# Mutating a nanobody against an alanine-rich helical surface

A surface built largely from alanine gives a binder little to hold. Its methyl groups offer only shallow nonpolar contact, and much of its backbone is already occupied with helical hydrogen bonds. That was the problem posed by this site on a putative transcriptional regulator from Alphaproteobacteria, whose sequence here may represent a single domain.

Target sequence: MRLIVRLRAHREAAGLTQAALADAVGVSRKTVNTIENGVFVPSTELALRLAAALGARVEDLFALPPD

Starting nanobody (VHH): QVQLQESGGGLVQAGGSLTLSCAVSGLISSINSVGWFRQAPGKEREFVAAIKWSDGSTYYTDSVKGRFTISRDNAKNTVFLQMNSLKPEDTAVYYCAAGVRIPLAGTPLFRIRKYWGQGTQVTVSS

Folding the sequences together gives this model.
């Protein structure tokens, strides 16, 4: 089962670079990049922090495929 | 406090073009980005395009790249969305949104607070 990741779209909507979003939630830029590219699945806590930082819901950023 | 007013929506044939405008007022200096989201009936609101206030960098969702262009007139504090090659799937209420960076006291961390316009209807007929 693959995670659908929409983090890049919401980060870009906020006008933030990967580095700026990383600063907002206290992680490395590489961590943001690997989440956006589907290489790394964030913890629940990090997903919640990303959603709060972007003014979004977690399900706006991350979803499971319909089935 | 930031206020946003959209205009330019309407009915257009598939393949046609439309330009949306968003007039921005209030505390302009606090804005980090201005952009557009859209919401079709029965669907969640989705990101379309944004422009970073400080340097004019632009961002687009994949489905509109090459068809939509976001731009800004600094003298009038107005953001435009030029929509070309419109498809029925582009039918939605389009919302202008501004993101304001809010620092978290005592830390280098911050959050984005969004301000929203009223929305303008775009309908693309086949």
């Amino acid at each position: 089962m693959r995670l659908i990741v929409r983090l890049r779209a919401h980060r870009e909507a906020a006008g933030l670079t990967q580095a700026a979003l990383a600063d907002a939630v206290g992680v490395s830029r590489k961590t943001v990049n690997t989440i956006e590219n589907g290489v790394f699945v964030p913890s629940t806590e990090l997903a919640l922090r990303l959603a709060a930082a972007l003014g979004a819901r977690v399900e706006d950023l991350f979803a499971l495929p319909p089935d | 406090q930031v206020q946003l007013q959209e205009s330019g929506g309407g009915l257009v044939q598939a393949g046609g073009s439309l330009t949306l405008s968003c007039a921005v007022s209030g505390l302009i200096s606090s804005i980090n980005s201005v952009g557009w989201f859209r919401q079709a009936p029965g669907k969640e609101r989705e990101f379309v395009a944004a422009i970073k206030w400080s340097d004019g960098s632009t961002y687009y969702t994949d489905s509109v790249k090459g068809r939509f262009t976001i731009s800004r007139d600094n003298a009038k504090n107005t953001v435009f969305l030029q929509m070309n090659s419109l498809k029925p799937e582009d039918t939605a209420v389009y919302y202008c949104a501004a993101g304001v960076r809010i620092p978290l006291a005592g830390t280098p961390l911050f959050r984005i607070r969004k301000y929203w316009g009223q929305g303008t209807q775009v309908t693309v007929s086949s």

All structures and effects on binding described here were predicted by computer, and none was measured. Each step mutated the template, meaning the best design up to that point, and was compared with it. Numbering is sequential along each chain and follows no antibody scheme. Mutations always refer to the nanobody.

## Step 1: P108K+L109Y

P108K+L109Y was expected to leave affinity essentially unchanged. The starting nanobody had no reliable placement on the target, and putting a charge and an aromatic ring at these neighbouring CDR3 positions did not give it one. The starting sequence remained the template.

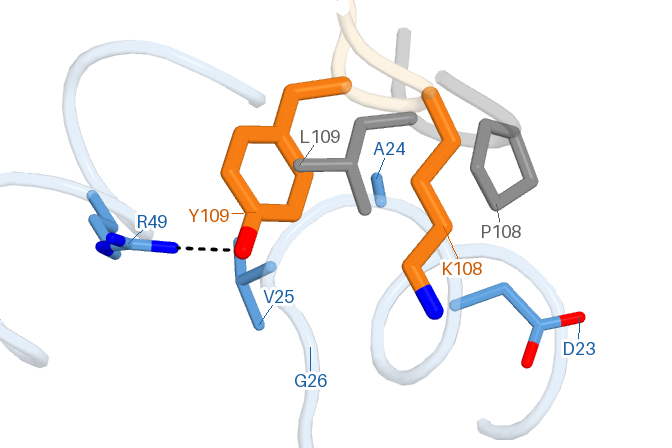
P108K+L109Y near target D23, A24, V25, G26 and R49, with old side chains in gray, new ones in orange and target residues in blue. Throughout, dashed lines are the polar contacts of just the one model drawn; only those that persist from model to model count as bonds in the text.

## Step 2: S33T+R111G

The pair S33T+R111G was expected to reduce affinity and was dropped. It added a methyl branch in CDR1 and removed a long cationic side chain from CDR3. Neither version docked convincingly, so contacts could not explain the decline.

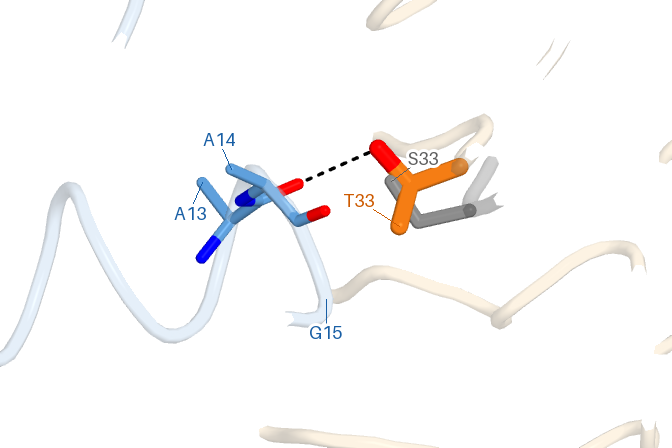
S33T beside target A13, A14 and G15.

## Step 3: L109P+F110K

With L109P+F110K, the expectation was again reduced affinity. Two hydrophobic CDR3 residues gave way to a backbone-constraining proline and a charged lysine. The binding mode stayed uncertain, and neither mutation was kept.

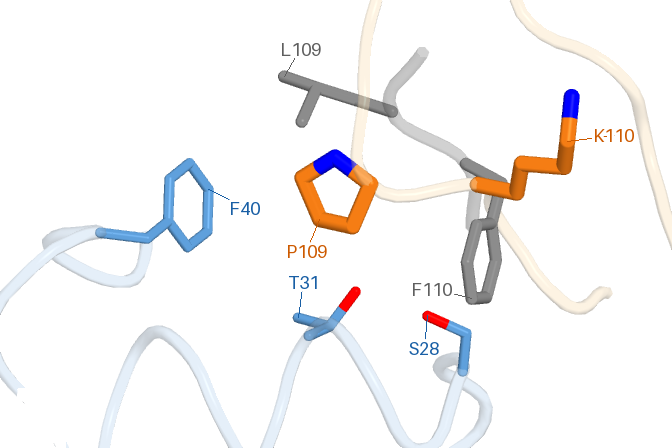
L109P+F110K near target S28, T31 and F40, with the old binder laid onto the new pose.

## Step 4: K114L

K114L, late in CDR3, was expected to reduce affinity. It traded a charge for a branched hydrocarbon, but without a dependable pose for either residue I could assign no structural cause. The template kept its lysine.

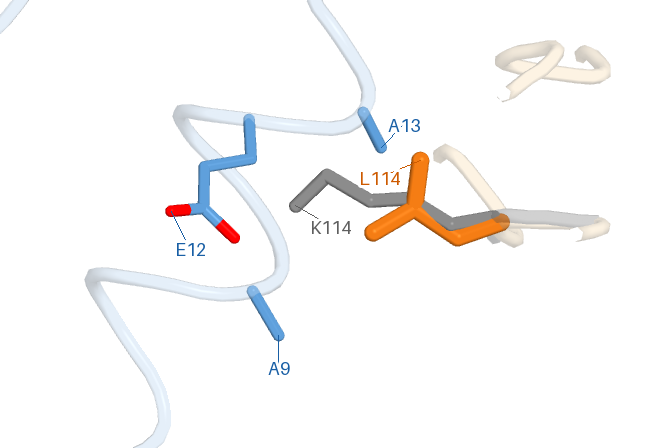
K114L near target A9, E12 and A13, with the old binder laid onto the new pose.

## Step 5: T107R

T107R was expected to enhance affinity greatly, and it became the template. The nanobody now had a defined pose, in which R107 of CDR3 hydrogen-bonded to the backbone of target D23 and lay against target V25, G26 and R49.

Carbonyls near the end of a helix lack their usual partners, and arginine can reach them with its donors while its long stem covers the adjacent surface. Threonine was plausibly too short for this.

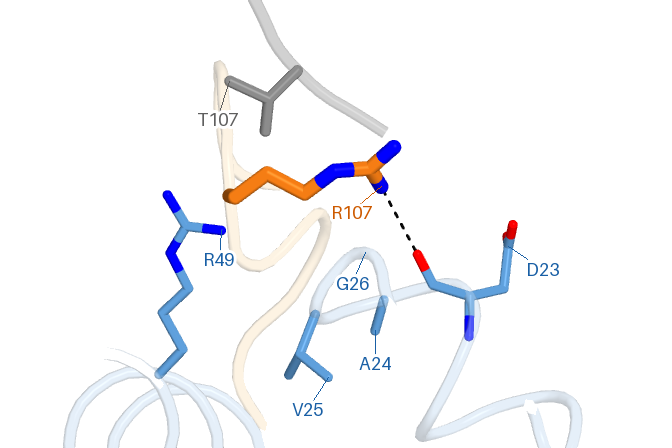
T107R with target D23, A24, V25, G26 and R49, the old binder laid onto the new pose.

## Step 6: R101K+K114H

Together, R101K+K114H were expected to enhance affinity, and both were carried forward. CDR3 position 101 only grazed target L16, whether as arginine or lysine. K114 had hydrogen-bonded to the backbone of target L54, whereas H114 merely brushed target A13.

Since a hydrogen bond disappeared, the contacts did not account for the gain, and neither mutation could be credited alone.

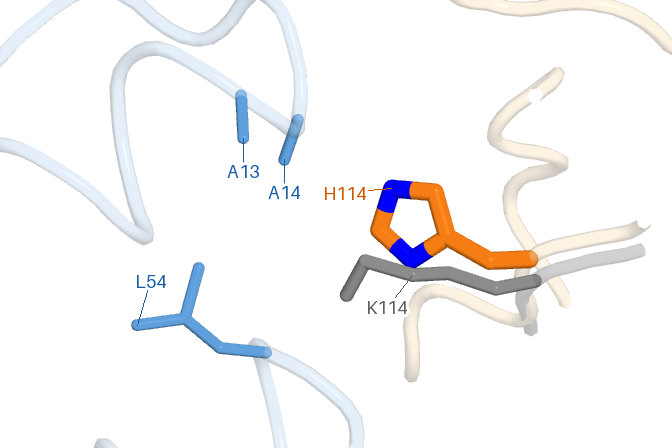
K114H with target A13, A14 and L54.

## Step 7: N32L+L109R

A large reduction in affinity was expected from N32L+L109R, so the template stood. In CDR1, N32 had hydrogen-bonded to the backbone of target A14, while leucine made only glancing contact with target A14 and L16. In CDR3, R109 kept the main-chain hydrogen bond and packing with target A24 but lost leucine's contact with target D23.

Elsewhere, nanobody I112 gained target L16, but nanobody F47 left target A9 and E12, and nanobody Y59 left target G15. The pair seemed to have shifted the binder, loosening contacts well away from CDR3.

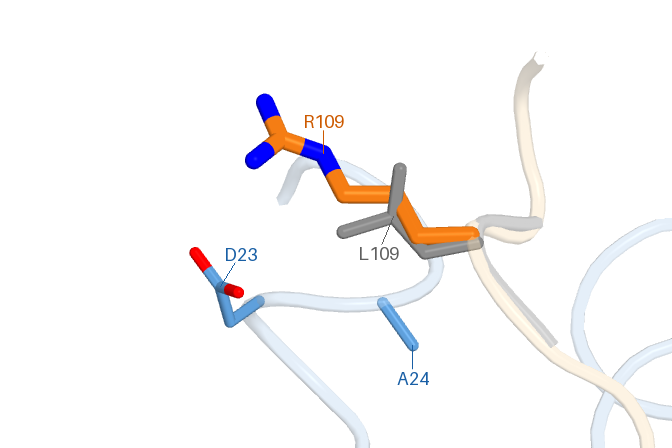
L109R with target D23 and A24.

## Step 8: R107G

R107G was expected to reduce affinity sharply and was discarded. The hydrogen bond to target D23 and the packing on target V25 and G26 vanished, leaving a faint contact with target R49. This single mutation supported the idea that position 107 needed a side chain with reach, although glycine may also have loosened the loop.

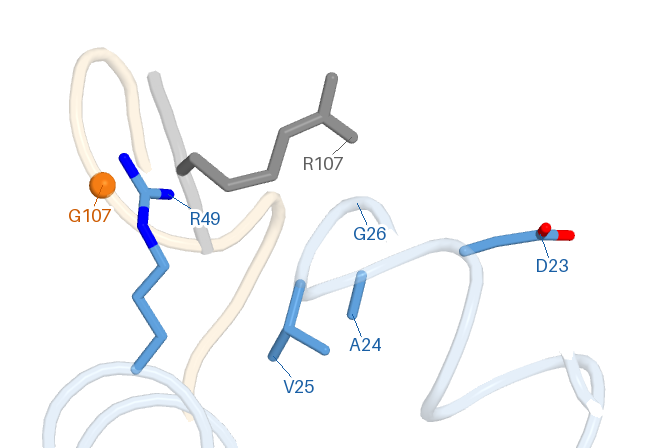
R107G with target D23, A24, V25, G26 and R49.

## Step 9: Y59R

For Y59R in CDR2, the expected result was much reduced affinity. The tyrosine had rested on target E12 and G15. Arginine still packed on E12 and formed a salt bridge with it, but lost G15 and brought its positive charge close to target R11. Nanobody A50 also lost contact with target A13.

An exposed salt bridge was probably poor compensation for nearby repulsion and the loss of a flat ring over glycine. Y59 stayed.

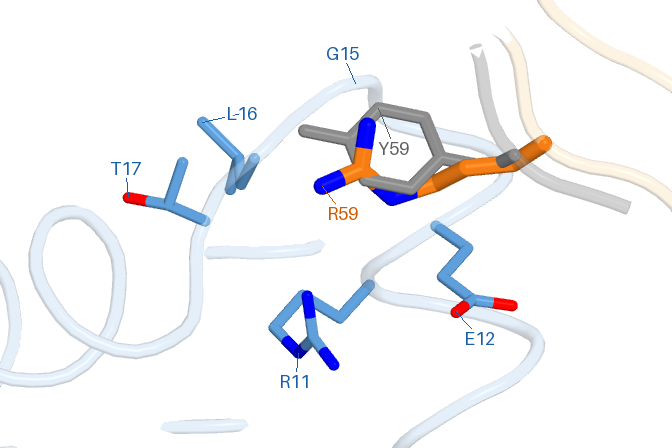
Y59R with target R11, E12, G15, L16 and T17.

## Step 10: A50I+I112S

A50I+I112S was expected to reduce affinity severely and was rejected. In the template, A50 of CDR2 sat against target A13. I112 of CDR3 packed on target A14 and L54 and made a main-chain hydrogen bond with target A53.

The variant no longer docked reliably. Crowding at position 50, loss of hydrophobic contact at 112, or both could have been responsible.

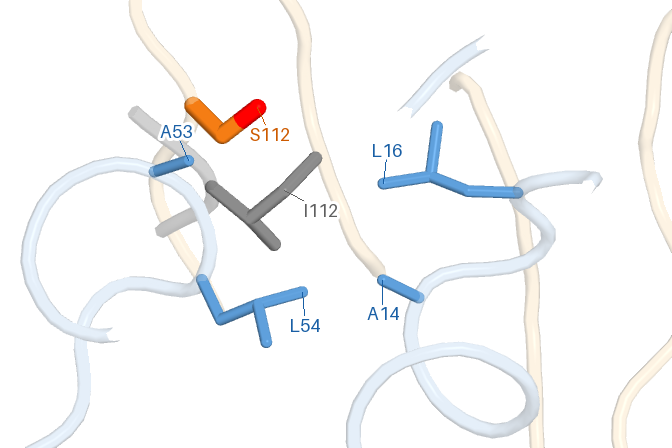
I112S with target A14, L16, A53 and L54, the variant laid onto the earlier design's pose.

## Step 11: I112Y

On its own, I112Y was expected to reduce affinity greatly. Replacing the isoleucine that lay against target A14 and L54 was enough to lose the defined pose. A long, rigid phenol may not have fitted there while the backbone stayed close enough to bond with target A53. The template retained I112.

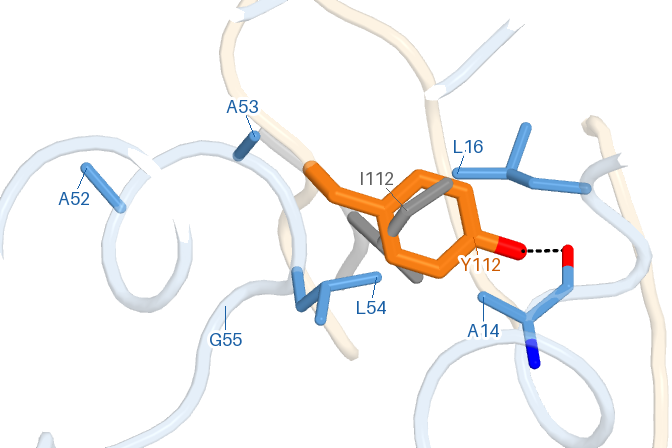
I112Y with target A14, L16, A52, A53, L54 and G55.

## Step 12: L109I+I112F

L109I+I112F was also expected to bring a steep reduction in affinity, and was not kept. Both original residues combined packing with a main-chain hydrogen bond, L109 to target A24 and I112 to target A53. The replacements remained hydrophobic, yet no dependable pose survived.

Shape therefore seemed to matter. The result agreed with an aromatic ring fitting poorly at 112, though the altered branching at 109 could have contributed.

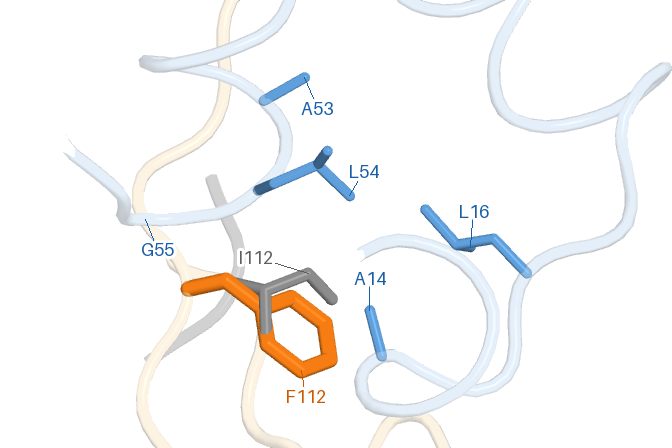
I112F with target A14, L16, A53, L54 and G55.

## Step 13: K101L

K101L was expected to reduce affinity drastically, so the lysine stayed. It had made only marginal contact with target L16, yet with leucine the placement became uncertain. Direct contacts did not explain this. Arginine and lysine had both supported a pose, so a charged residue here may have helped to maintain the shape of CDR3.

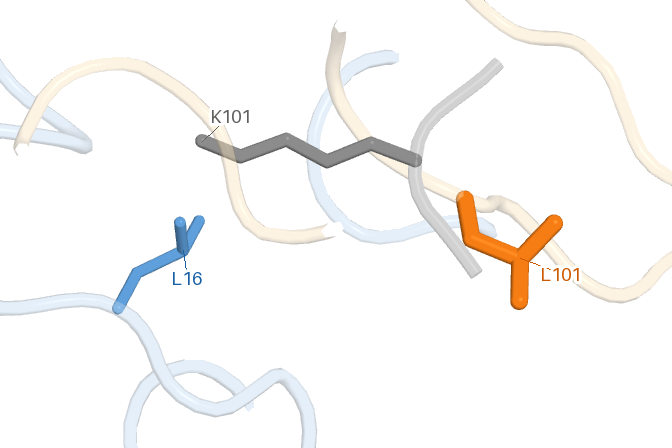
K101L with target L16.

## Step 14: A50V+R107Q

Little change in affinity was expected from A50V+R107Q, and the template was retained. V50 packed on target G15, where alanine had touched target A13. Q107 gave up arginine's contacts with target D23, V25 and G26 and hydrogen-bonded to target R49.

Nanobody P108 gained target R49, and nanobody I112 exchanged target L54 for L16. Nanobody S33 lost its hydrogen bond to target A13, and nanobody F47 left target A9. Gains and losses apparently balanced, suggesting that another long polar residue could serve at 107, at least alongside V50.

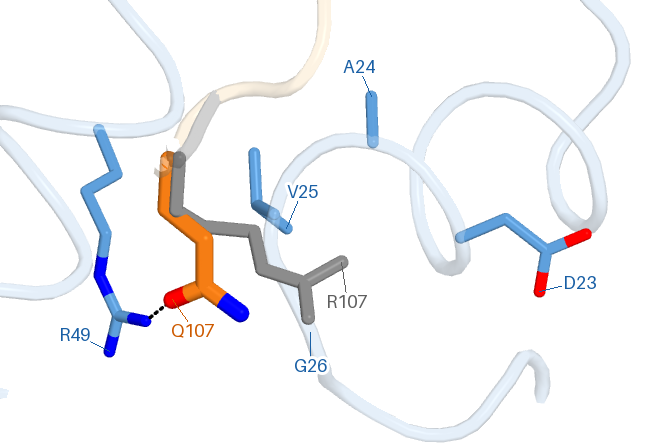
R107Q with target D23, A24, V25, G26 and R49.

## Step 15: S33G+Y59V

S33G+Y59V was expected to reduce affinity by a wide margin and was set aside. S33 of CDR1 had hydrogen-bonded to the backbone of target A13 and A14, and Y59 had covered target E12 and G15. Without the serine hydroxyl and the aromatic ring, there was no convincing pose. Both served the same short stretch of target, and their contributions could not be separated.

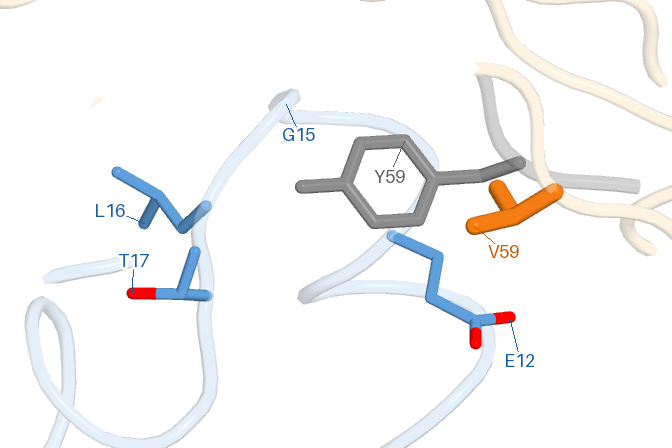
Y59V with target E12, G15, L16 and T17.

## Step 16: G99F+F110Y

The CDR3 pair G99F+F110Y was expected to enhance affinity and became the template. G99 had made no consistent contact, whereas F99 packed on target A13 and A14. Y110 preserved phenylalanine's packing on target L16 and A24 and added a hydrogen bond to the backbone of target A20.

Nanobody S33 and H114 gained hydrogen bonds to the backbone of target G15 and L54, respectively, while nanobody R107 lost its packing on target R49. The new ring plausibly filled space over the alanines, and the hydroxyl added a polar anchor, but neither was tested alone.

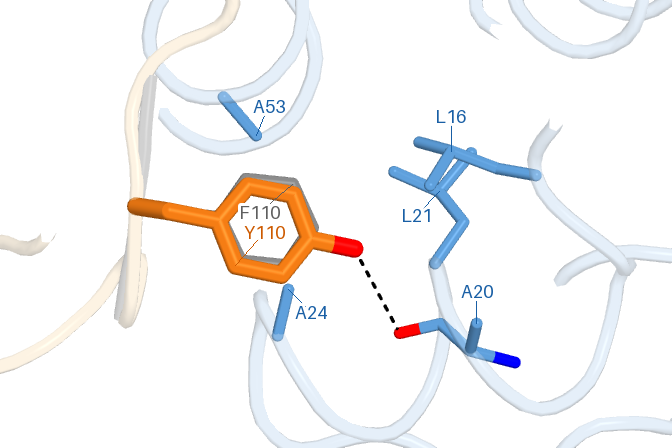
F110Y with target L16, A20, L21, A24 and A53.

## The resulting design

The best design overall carried G99F+R101K+T107R+F110Y+K114H. Its interface was confidently modelled, and it was expected to have much higher affinity than the starting nanobody.

Final sequence: QVQLQESGGGLVQAGGSLTLSCAVSGLISSINSVGWFRQAPGKEREFVAAIKWSDGSTYYTDSVKGRFTISRDNAKNTVFLQMNSLKPEDTAVYYCAAFVKIPLAGRPLYRIRHYWGQGTQVTVSS

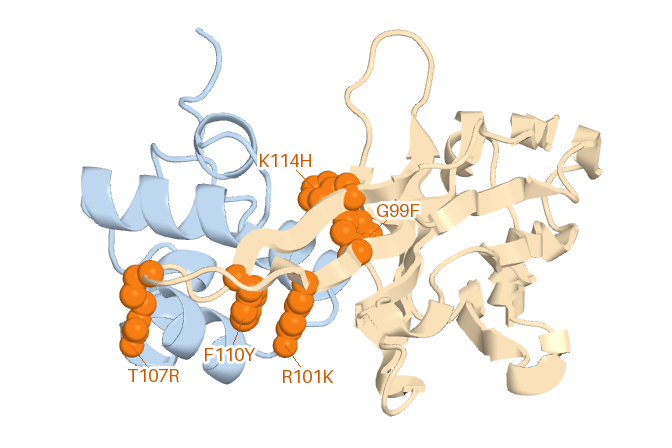
The whole final complex, with the target in pale blue, the binder in pale orange and side chains that differ from the start as orange spheres.

## What this target wants from a binder

The predictions favored close packing over small side chains, secured by hydrogen bonds to the target's backbone. Around target A13 to G15, the nanobody supplied compact polar residues, N32 and S33, as hydrogen-bond partners. Its aromatic F37, F47, Y59 and F99, with the small A50, covered the stretch from target A9 to G15. Framework E44 added a salt bridge to target R6.

In CDR3, the predictions favored a long polar side chain at 107, with arginine giving the clearest single gain. Nanobody P108 covered target A52 and A53, while the aliphatic L109 and I112 combined packing with main-chain bonds to target A24 and A53. Nanobody Y110 and H114 reached the backbone of target A20 and L54, and position 101 did best as a basic residue.

The predictions argued against glycine or threonine at 107, tyrosine at 112, leucine at 101, and arginine at 59, close to target R11. Evidence against serine or phenylalanine at 112, or against removing the polar groups at 32 and 33, came only from paired mutations and was less certain.